# Tuning an antibody against a Geoalkalibacter UPF0033 protein

The starting design is an antibody Fv modelled against a UPF0033 domain-containing protein from Geoalkalibacter. Nothing here is measured in a lab: the structures and all effects on binding are computed.

Target: MAKKIVDARGLSCPQPVVLVLQALSESQEPFDVIMDAGASCDNIRRTLESKKITFDIREENGDTVYSVKR

Starting design: VH: EVHLVESGGGLVQPGRSLRLSCAASGFTFDDGIYHWVRQAPGKGLEWVSDIDPESGSTGYADSVKGRFTVSRDNAKNSLYLQMNSLRGEDTAIYYCAKLIIRITEDDFIVGQVWGQGTTVTVSS VL: DIQMTQSPILLSASVGDRVTITCRASQSVRIFVNWYQQRTNGSPRLLIYAASYLGSGVPSRFSGSGSGTDFTLTINSLQPDDEADYYCQQHVRRTGSTFGAGTRLEIK

Here is the predicted structure of the unmutated complex.
């Protein structure tokens, strides 16, 4: 079961980080964070790296997606 | 220590322009949002504008759209608010503020630094 | 614009009391409500970020809760220095930002 989506479109950093922290606390399952096209958020990277959590970044259907692995 | 200092306020006539400055010191990173917030005499807080440090995106309150422009100069560590076509209702103390974020393995720490404000009076 | 309706407008309480200030948004703002304190002649101070995150250096007797449209700031064990104006603020990027009209807290 790995289809959790955290929709962070329309937000600005660091707002997506709060949603990521909530998702991490709710489950140990992988999830995707959807951001506006071309968006990046150093806060998300820093948060995941500081917690030693693996992730990938991709472009999909005009959105930027952080794929968080647990 | 982190400080924000506003300047450029004063007494001006309606229809004129002013440029406010917000000088930042005590930090060299820019991973938080900068805001302009104003407060008319005896009134509450009113958001005016912001700028996102990563995207450069700006936002404006409806009451100031088309008249005010926010900008940053990273080399000078400063935020600016250009205010054109000033009106009496723009009379206020103008504050700048910056979000401060620290991320560690165990913590997400958030705070905000506010300046002391600079007073703009728009009167005939 | 998203309207932020704050209540009460005026609150009078005693040292040691627990007080609650509420804020209602005219449409969902998810969790993106901040709370601020402003003492007389002072600059605003962030108390709560994103509904429930305590601001750096803010005493733990302050807490926040809520999501969607209804948000609450709670002050436990009221202290004399808590006499101030309190504001909620929504900040969802697409809609811009709005403050509530404020709550004046007076200490008896």
């Amino acid at each position: 079961m790995a289809k959790k989506i955290v929709d962070a479109r329309g937000l600005s950093c660091p707002q997506p980080v709060v949603l990521v922290l909530q998702a991490l606390s709710e489950s140990q399952e992988p999830f995707d964070v959807i951001m506006d096209a071309g968006a990046s958020c150093d806060n998300i990277r820093r948060t995941l790296e500081s917690k030693k959590i693996t992730f990938d970044i991709r472009e999909e259907n005009g959105d930027t997606v952080y794929s968080v692995k647990r | 220590e982190v400080h924000l200092v506003e300047s450029g306020g004063g007494l001006v006539q309606p229809g004129r322009s002013l440029r406010l400055s917000c000088a930042a010191s005590g930090f060299t990173f820019d991973d938080g949002i900068y805001h302009w917030v104003r407060q008319a005499p005896g009134k509450g807080l009113e958001w005016v504008s912001d700028i996102d440090p990563e995207s450069g995106s700006t936002g404006y309150a409806d009451s100031v759209k088309g008249r005010f422009t926010v900008s940053r100069d990273n080399a000078k560590n400063s935020l600016y608010l250009q205010m054109n076509s000033l009106r009496g209702e723009d009379t206020a103390i103008y504050y700048c503020a910056k979000l401060i974020i620290r991320i560690t393995e165990d913590d997400f720490i958030v705070g905000q630094v506010w300046g002391q404000g600079t007073t703009v009076t728009v009167s005939s | 614009d998203i309207q932020m309706t704050q209540s009460p407008i005026l609150l009078s309480a005693s040292v040691g009391d627990r007080v609650t200030i509420t804020c209602r948004a005219s449409q969902s703002v998810r969790i993106f409500v901040n709370w601020y304190q402003q003492r007389t002649n002072g600059s605003p101070r962030l108390l709560i970020y994103a509904a429930s995150y305590l601001g750096s250096g803010v005493p733990s007797r302050f807490s926040g809760s809520g999501s969607g449209t209804d948000f609450t700031l709670t002050i436990n064990s009221l202290q004399p220095d808590d006499e101030a104006d309190y504001y909620c603020q929504q900040h969802v990027r697409r809609t811009g930002s709005t403050f509530g009209a404020g709550t004046r807290l007076e200490i008896k």

Binder residues carry VH or VL and are numbered sequentially along each chain, not by an antibody scheme. Unprefixed residues are the target's.

CDR-H3 bridges two target helices, with VH F108 against V17, V18 and L21 and VH I103 against N43 and T47. VL F32 covers L11, Q15 and L19. Salt bridges join VH D31 to R46, VH E105 to K52 and VL R94 to D36. Each mutant is compared with the baseline, the best design so far.

## VH I33V and VH F108K

What happens to binding when the binder carries VH I33V and VH F108K?

Prediction: Binding probably deteriorates. The phenylalanine's contacts with V17, V18 and L21 vanish, and lysine finds no steady partner, plausibly because a charge suits this greasy patch poorly. VH V33, in CDR-H1, only grazes C13. A new salt bridge from VH D107 to K51 apparently cannot compensate.

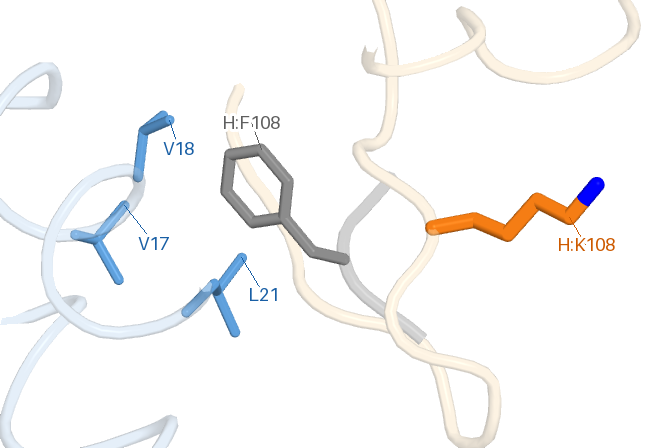
VH F108K beside V17, V18 and L21, with the old side chain gray, the new one orange and target residues blue. Throughout, dashed lines are the polar contacts of just the one model drawn; the text follows the consensus of the predictions, so the two can differ.

## VH E54D and VH I103V

Consider VH E54D with VH I103V. Does the pair raise, lower or preserve binding?

Prediction: Preserves it. Shortening VH E54 in CDR-H2 gives up contact with C41 and a hydrogen bond to the D42 backbone, but may ease repulsion from D42's negative charge. VH V103 loses N43, keeps T47 and gains a backbone hydrogen bond to S50.

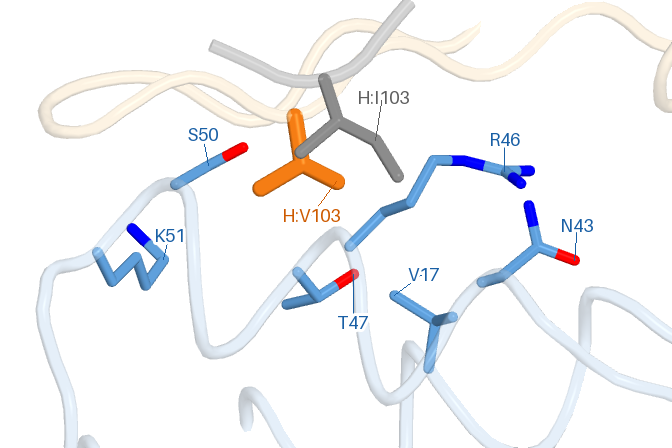
VH I103V near N43, T47, S50 and K51.

## VH D52A and VL R93M

What happens to affinity when VH D52A and VL R93M are introduced?

Prediction: Affinity rises. Both remove charges that merely skimmed the target's loop around S12. VL M93, in CDR-L3, settles against G10, while VH A52 lightly brushes S40. VH I33 gains P14, and CDR-H3 engages K51 further, though the R46 salt bridge drops out. Uncharged side chains may suit this loop, but neither mutation is isolated. This mutant becomes the baseline.

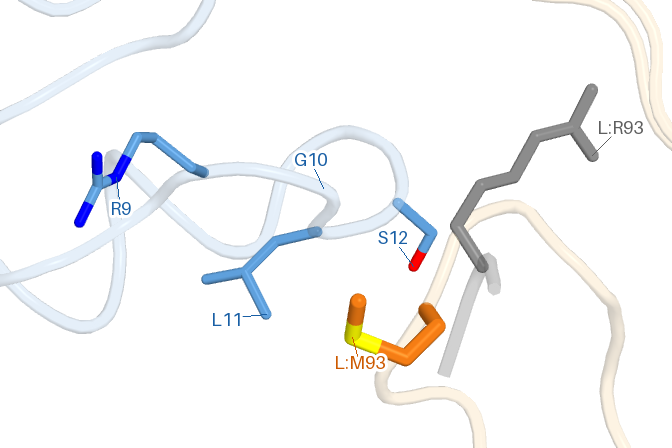
VL R93M beside R9, G10, L11 and S12.

## VH D31I and VH S57E

How does binding respond to VH D31I and VH S57E?

Prediction: It probably weakens. VH I31 reaches N43 where aspartate had no steady contact, while VH E57, in CDR-H2, loses serine's light touch on S40. The cost may lie elsewhere: VH I33 leaves C13 and P14, and VL H91 loses its backbone hydrogen bond to S12.

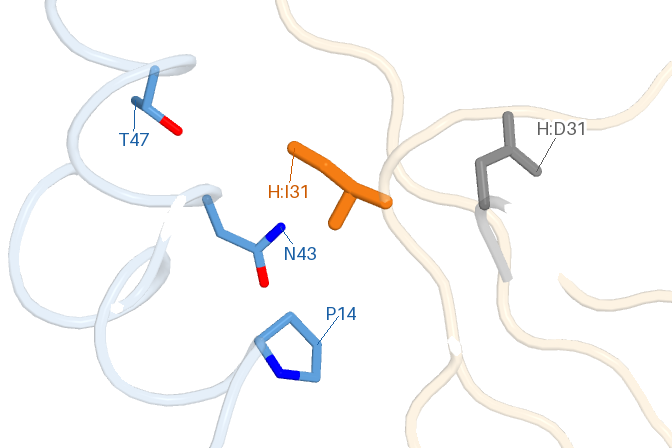
VH D31I near P14, N43 and T47, with the old binder laid onto the new pose.

## VH S57E and VH T104S

Do VH S57E and VH T104S raise, lower or preserve binding?

Prediction: They lower it. Here the glutamate hydrogen-bonds to S40, but VH S104 loses the backbone hydrogen bond that threonine made to K51. Threonine's branch might help shape CDR-H3, although the contacts cannot assign the blame.

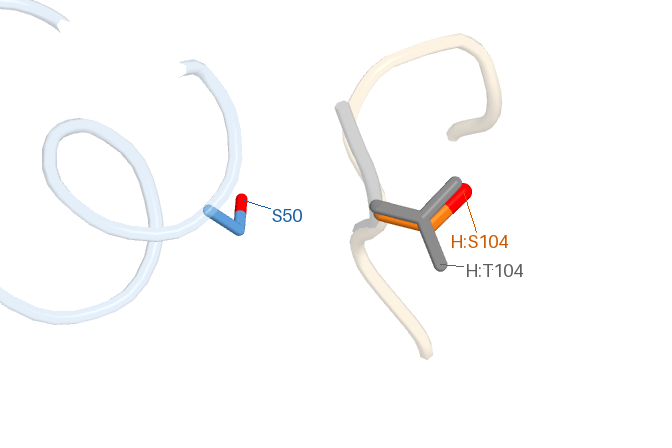
VH T104S beside S50.

## VL H91Q and VL R94L

What happens to affinity with VL H91Q and VL R94L in CDR-L3?

Prediction: Affinity falls. Glutamine keeps the backbone hydrogen bond to Q15 but loses S12. Leucine cannot replace arginine's salt bridge to D36, and the backbone bond to G10 goes too. Added VL contacts with V18 seem a poor exchange for these polar anchors.

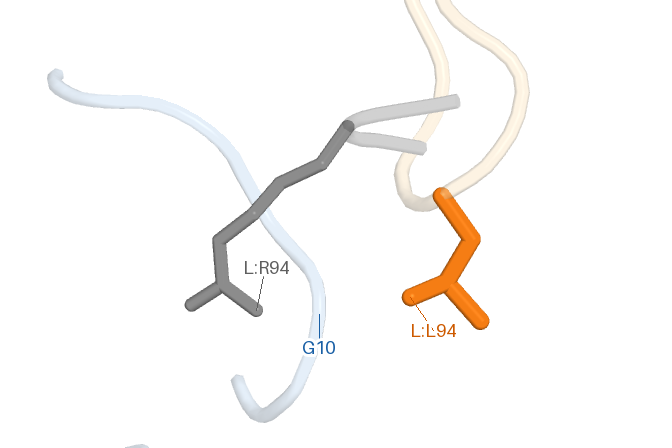
VL R94L near G10, with the old binder laid onto the new pose.

## VH A52P and VH I103L

What happens to binding when the binder carries VH A52P and VH I103L?

Prediction: Binding probably deteriorates sharply. Proline loses the faint S40 contact, and leucine trades T47 and K51 for N43. CDR-H3's backbone bonds to S50 and K51 disappear. Leucine's different branching may displace that loop, or rigid proline may distort CDR-H2.

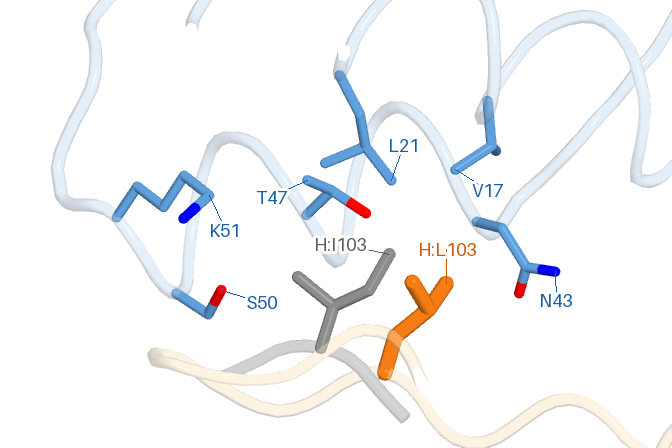
VH I103L among L21, N43, T47 and K51.

## VH I33V and VH F108W

Consider VH I33V with VH F108W. Is binding raised, lowered or preserved?

Prediction: Raised. Valine keeps C13 but releases P14, and tryptophan rests on L21 as phenylalanine did. VH I103 now also reaches L21, and VL Y49 gains V18. VH I33V fared worse alongside lysine on an earlier baseline, which hints that a large aromatic suits this hydrophobic helix face. This mutant becomes the baseline.

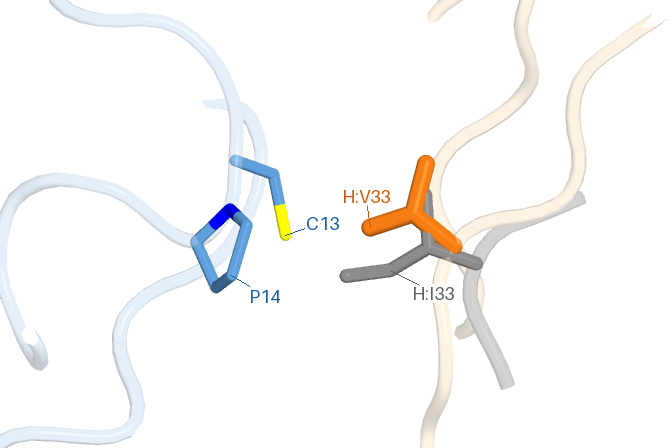
VH I33V beside C13 and P14.

## VH S57E and VL V92L

What do VH S57E and VL V92L do to affinity?

Prediction: Affinity drops. VH E57 loses serine's contact with S40. VL L92, in CDR-L3, just skims L11 and Q15 and lacks valine's backbone bond to S12. VH I103 also slips off L21, suggesting a looser fit overall.

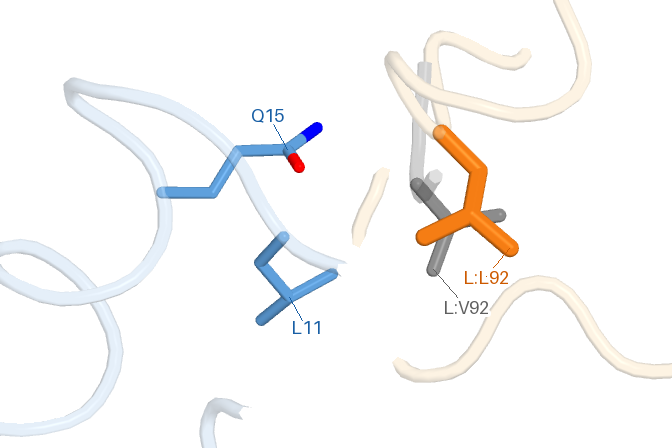
VL V92L near L11 and Q15.

## VH S57E and VH T104S on the VH W108 baseline

How does binding respond to VH S57E and VH T104S in this setting?

Prediction: It probably stays level. Glutamate swaps serine's packing for a hydrogen bond to S40, and this time VH S104 retains the backbone bond to K51. That bond may matter more than which side chain accompanies it.

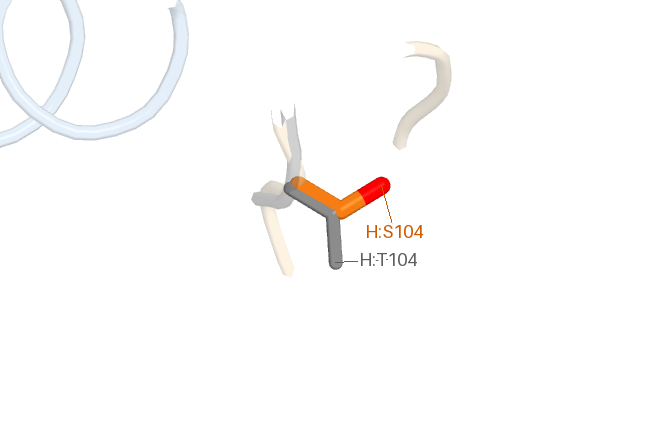
VH T104S, with no target residue close enough to draw.

## VH E105G and VL R30Y

Do VH E105G and VL R30Y raise, lower or preserve binding?

Prediction: They lower it greatly. Glycine forfeits the K52 salt bridge and the S50 backbone bond, and its flexibility may loosen CDR-H3, which also loses contacts with K51. In CDR-L1, tyrosine lacks arginine's hydrogen bond to the D7 backbone. Either loss could be responsible.

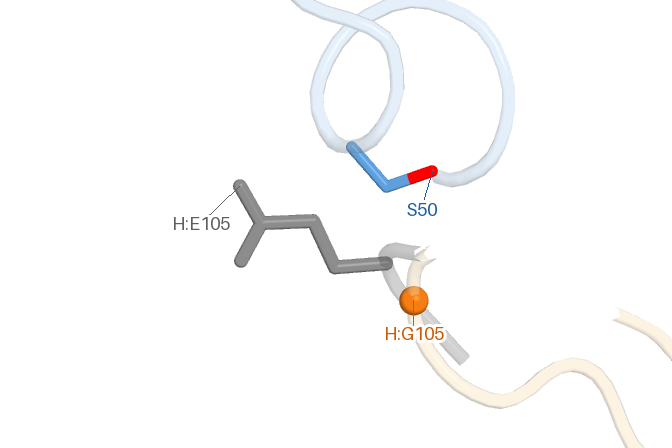
VH E105G near S50, with the old binder laid onto the new pose.

## VL F32Y and VL Y53L

What happens to affinity when VL F32Y and VL Y53L are introduced?

Prediction: Affinity falls steeply. Of phenylalanine's partners L11, Q15, V18 and L19, tyrosine keeps only Q15, perhaps because its hydroxyl fits this largely nonpolar surface poorly. Neighboring VL R30 and VL I31 lose D7 and L19. In CDR-L2, VL L53 gives up only faint contacts with V18 and Q22.

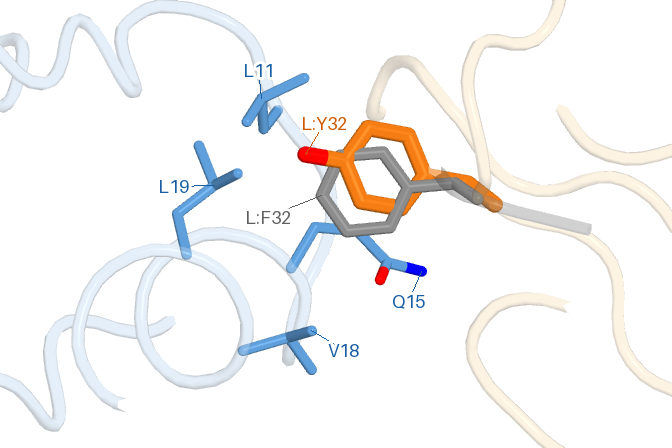
VL F32Y among L11, Q15, V18 and L19.

## VH S57E and VH I103V

What happens to binding when the binder carries VH S57E and VH I103V?

Prediction: Binding probably holds level. Valine keeps isoleucine's contacts with L21, T47, S50 and K51, suggesting that either beta-branched residue fits. Glutamate adds a hydrogen bond to S40, while VL H91 loses one to S12.

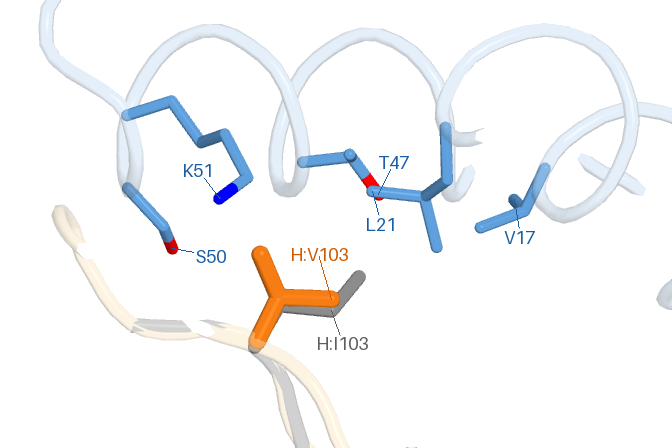
VH I103V among L21, T47, S50 and K51.

## VL V92L and VL M93N

Consider VL V92L with VL M93N. Is binding raised, lowered or preserved?

Prediction: Preserved. This time leucine keeps the S12 backbone bond and leans on L11. Asparagine gives up methionine's G10 contact but gains a backbone bond to S12. VL R94 likewise shifts its backbone bond from G10 to S12, seemingly an even trade.

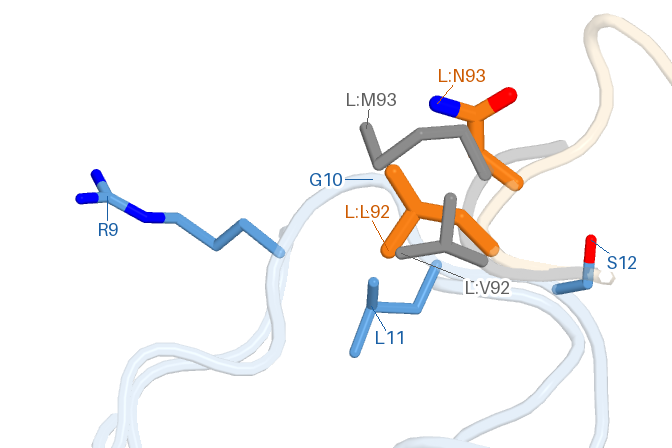
VL V92L and VL M93N beside G10, L11 and S12.

## VH S57E and VL M93N

What do VH S57E and VL M93N do to affinity?

Prediction: Affinity holds steady. VL N93 and VL R94 again exchange G10 for S12, and VH E57 hydrogen-bonds to S40. VL position 93 apparently accepts a neutral polar residue as well as methionine.

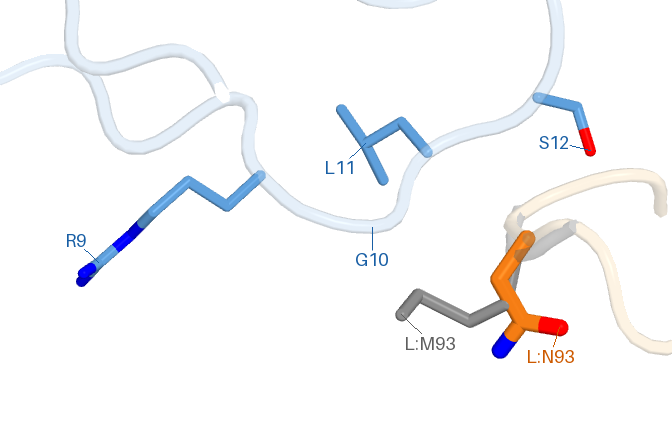
VL M93N beside G10, L11 and S12.

## VH I101L and VH W108L

How does binding respond to VH I101L and VH W108L?

Prediction: It probably weakens. VH L101 keeps P14 and adds N43, while VH L108 keeps L21 and adds V17. However, VH I103 loses L21 and K51, and VH T104 loses its K51 bond. The leucines may gain local contacts at the expense of CDR-H3's overall fit.

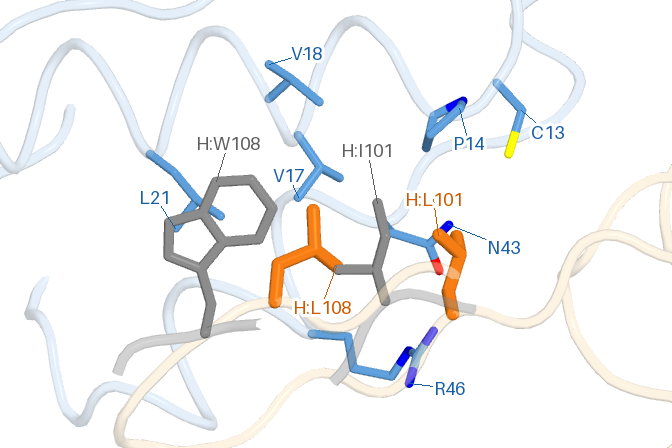
VH I101L and VH W108L near P14, V17, L21 and N43.

## What this target wants

The best design carries VH I33V, VH D52A, VH F108W and VL R93M, and is predicted to bind far better than the start.

Final design: VH: EVHLVESGGGLVQPGRSLRLSCAASGFTFDDGVYHWVRQAPGKGLEWVSDIAPESGSTGYADSVKGRFTVSRDNAKNSLYLQMNSLRGEDTAIYYCAKLIIRITEDDWIVGQVWGQGTTVTVSS VL: DIQMTQSPILLSASVGDRVTITCRASQSVRIFVNWYQQRTNGSPRLLIYAASYLGSGVPSRFSGSGSGTDFTLTINSLQPDDEADYYCQQHVMRTGSTFGAGTRLEIK

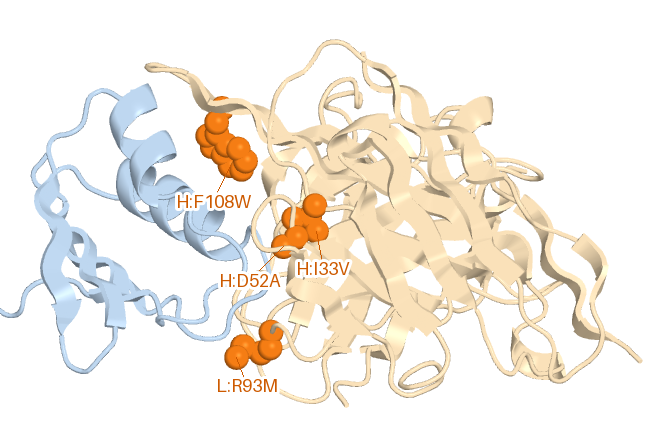
The final complex, with the target pale blue, the binder pale orange and changed side chains as orange spheres.

The predictions favor hydrophobic cover for the helix running from Q15 to Q22: tryptophan at VH 108, phenylalanine at VL 32, and isoleucine or valine at VH 103, reaching from L21 across to T47 and K51. Along the target's loops, they favor small side chains at VH 33 and VH 52 and an uncharged one at VL 93.

They also favor keeping the polar anchors: VH E105 to K52, VL R94 to D36, VL R30 to D7, and the backbone bonds from CDR-H3 to S50 and K51 and from CDR-L3 to S12 and Q15.

Changes to avoid, on these predictions, include lysine at VH 108, tyrosine at VL 32, proline at VH 52, leucine at VH 103 and removal of those anchors, while VH S57E never features in an improvement. Because the mutations come in pairs, each single-position preference remains an inference.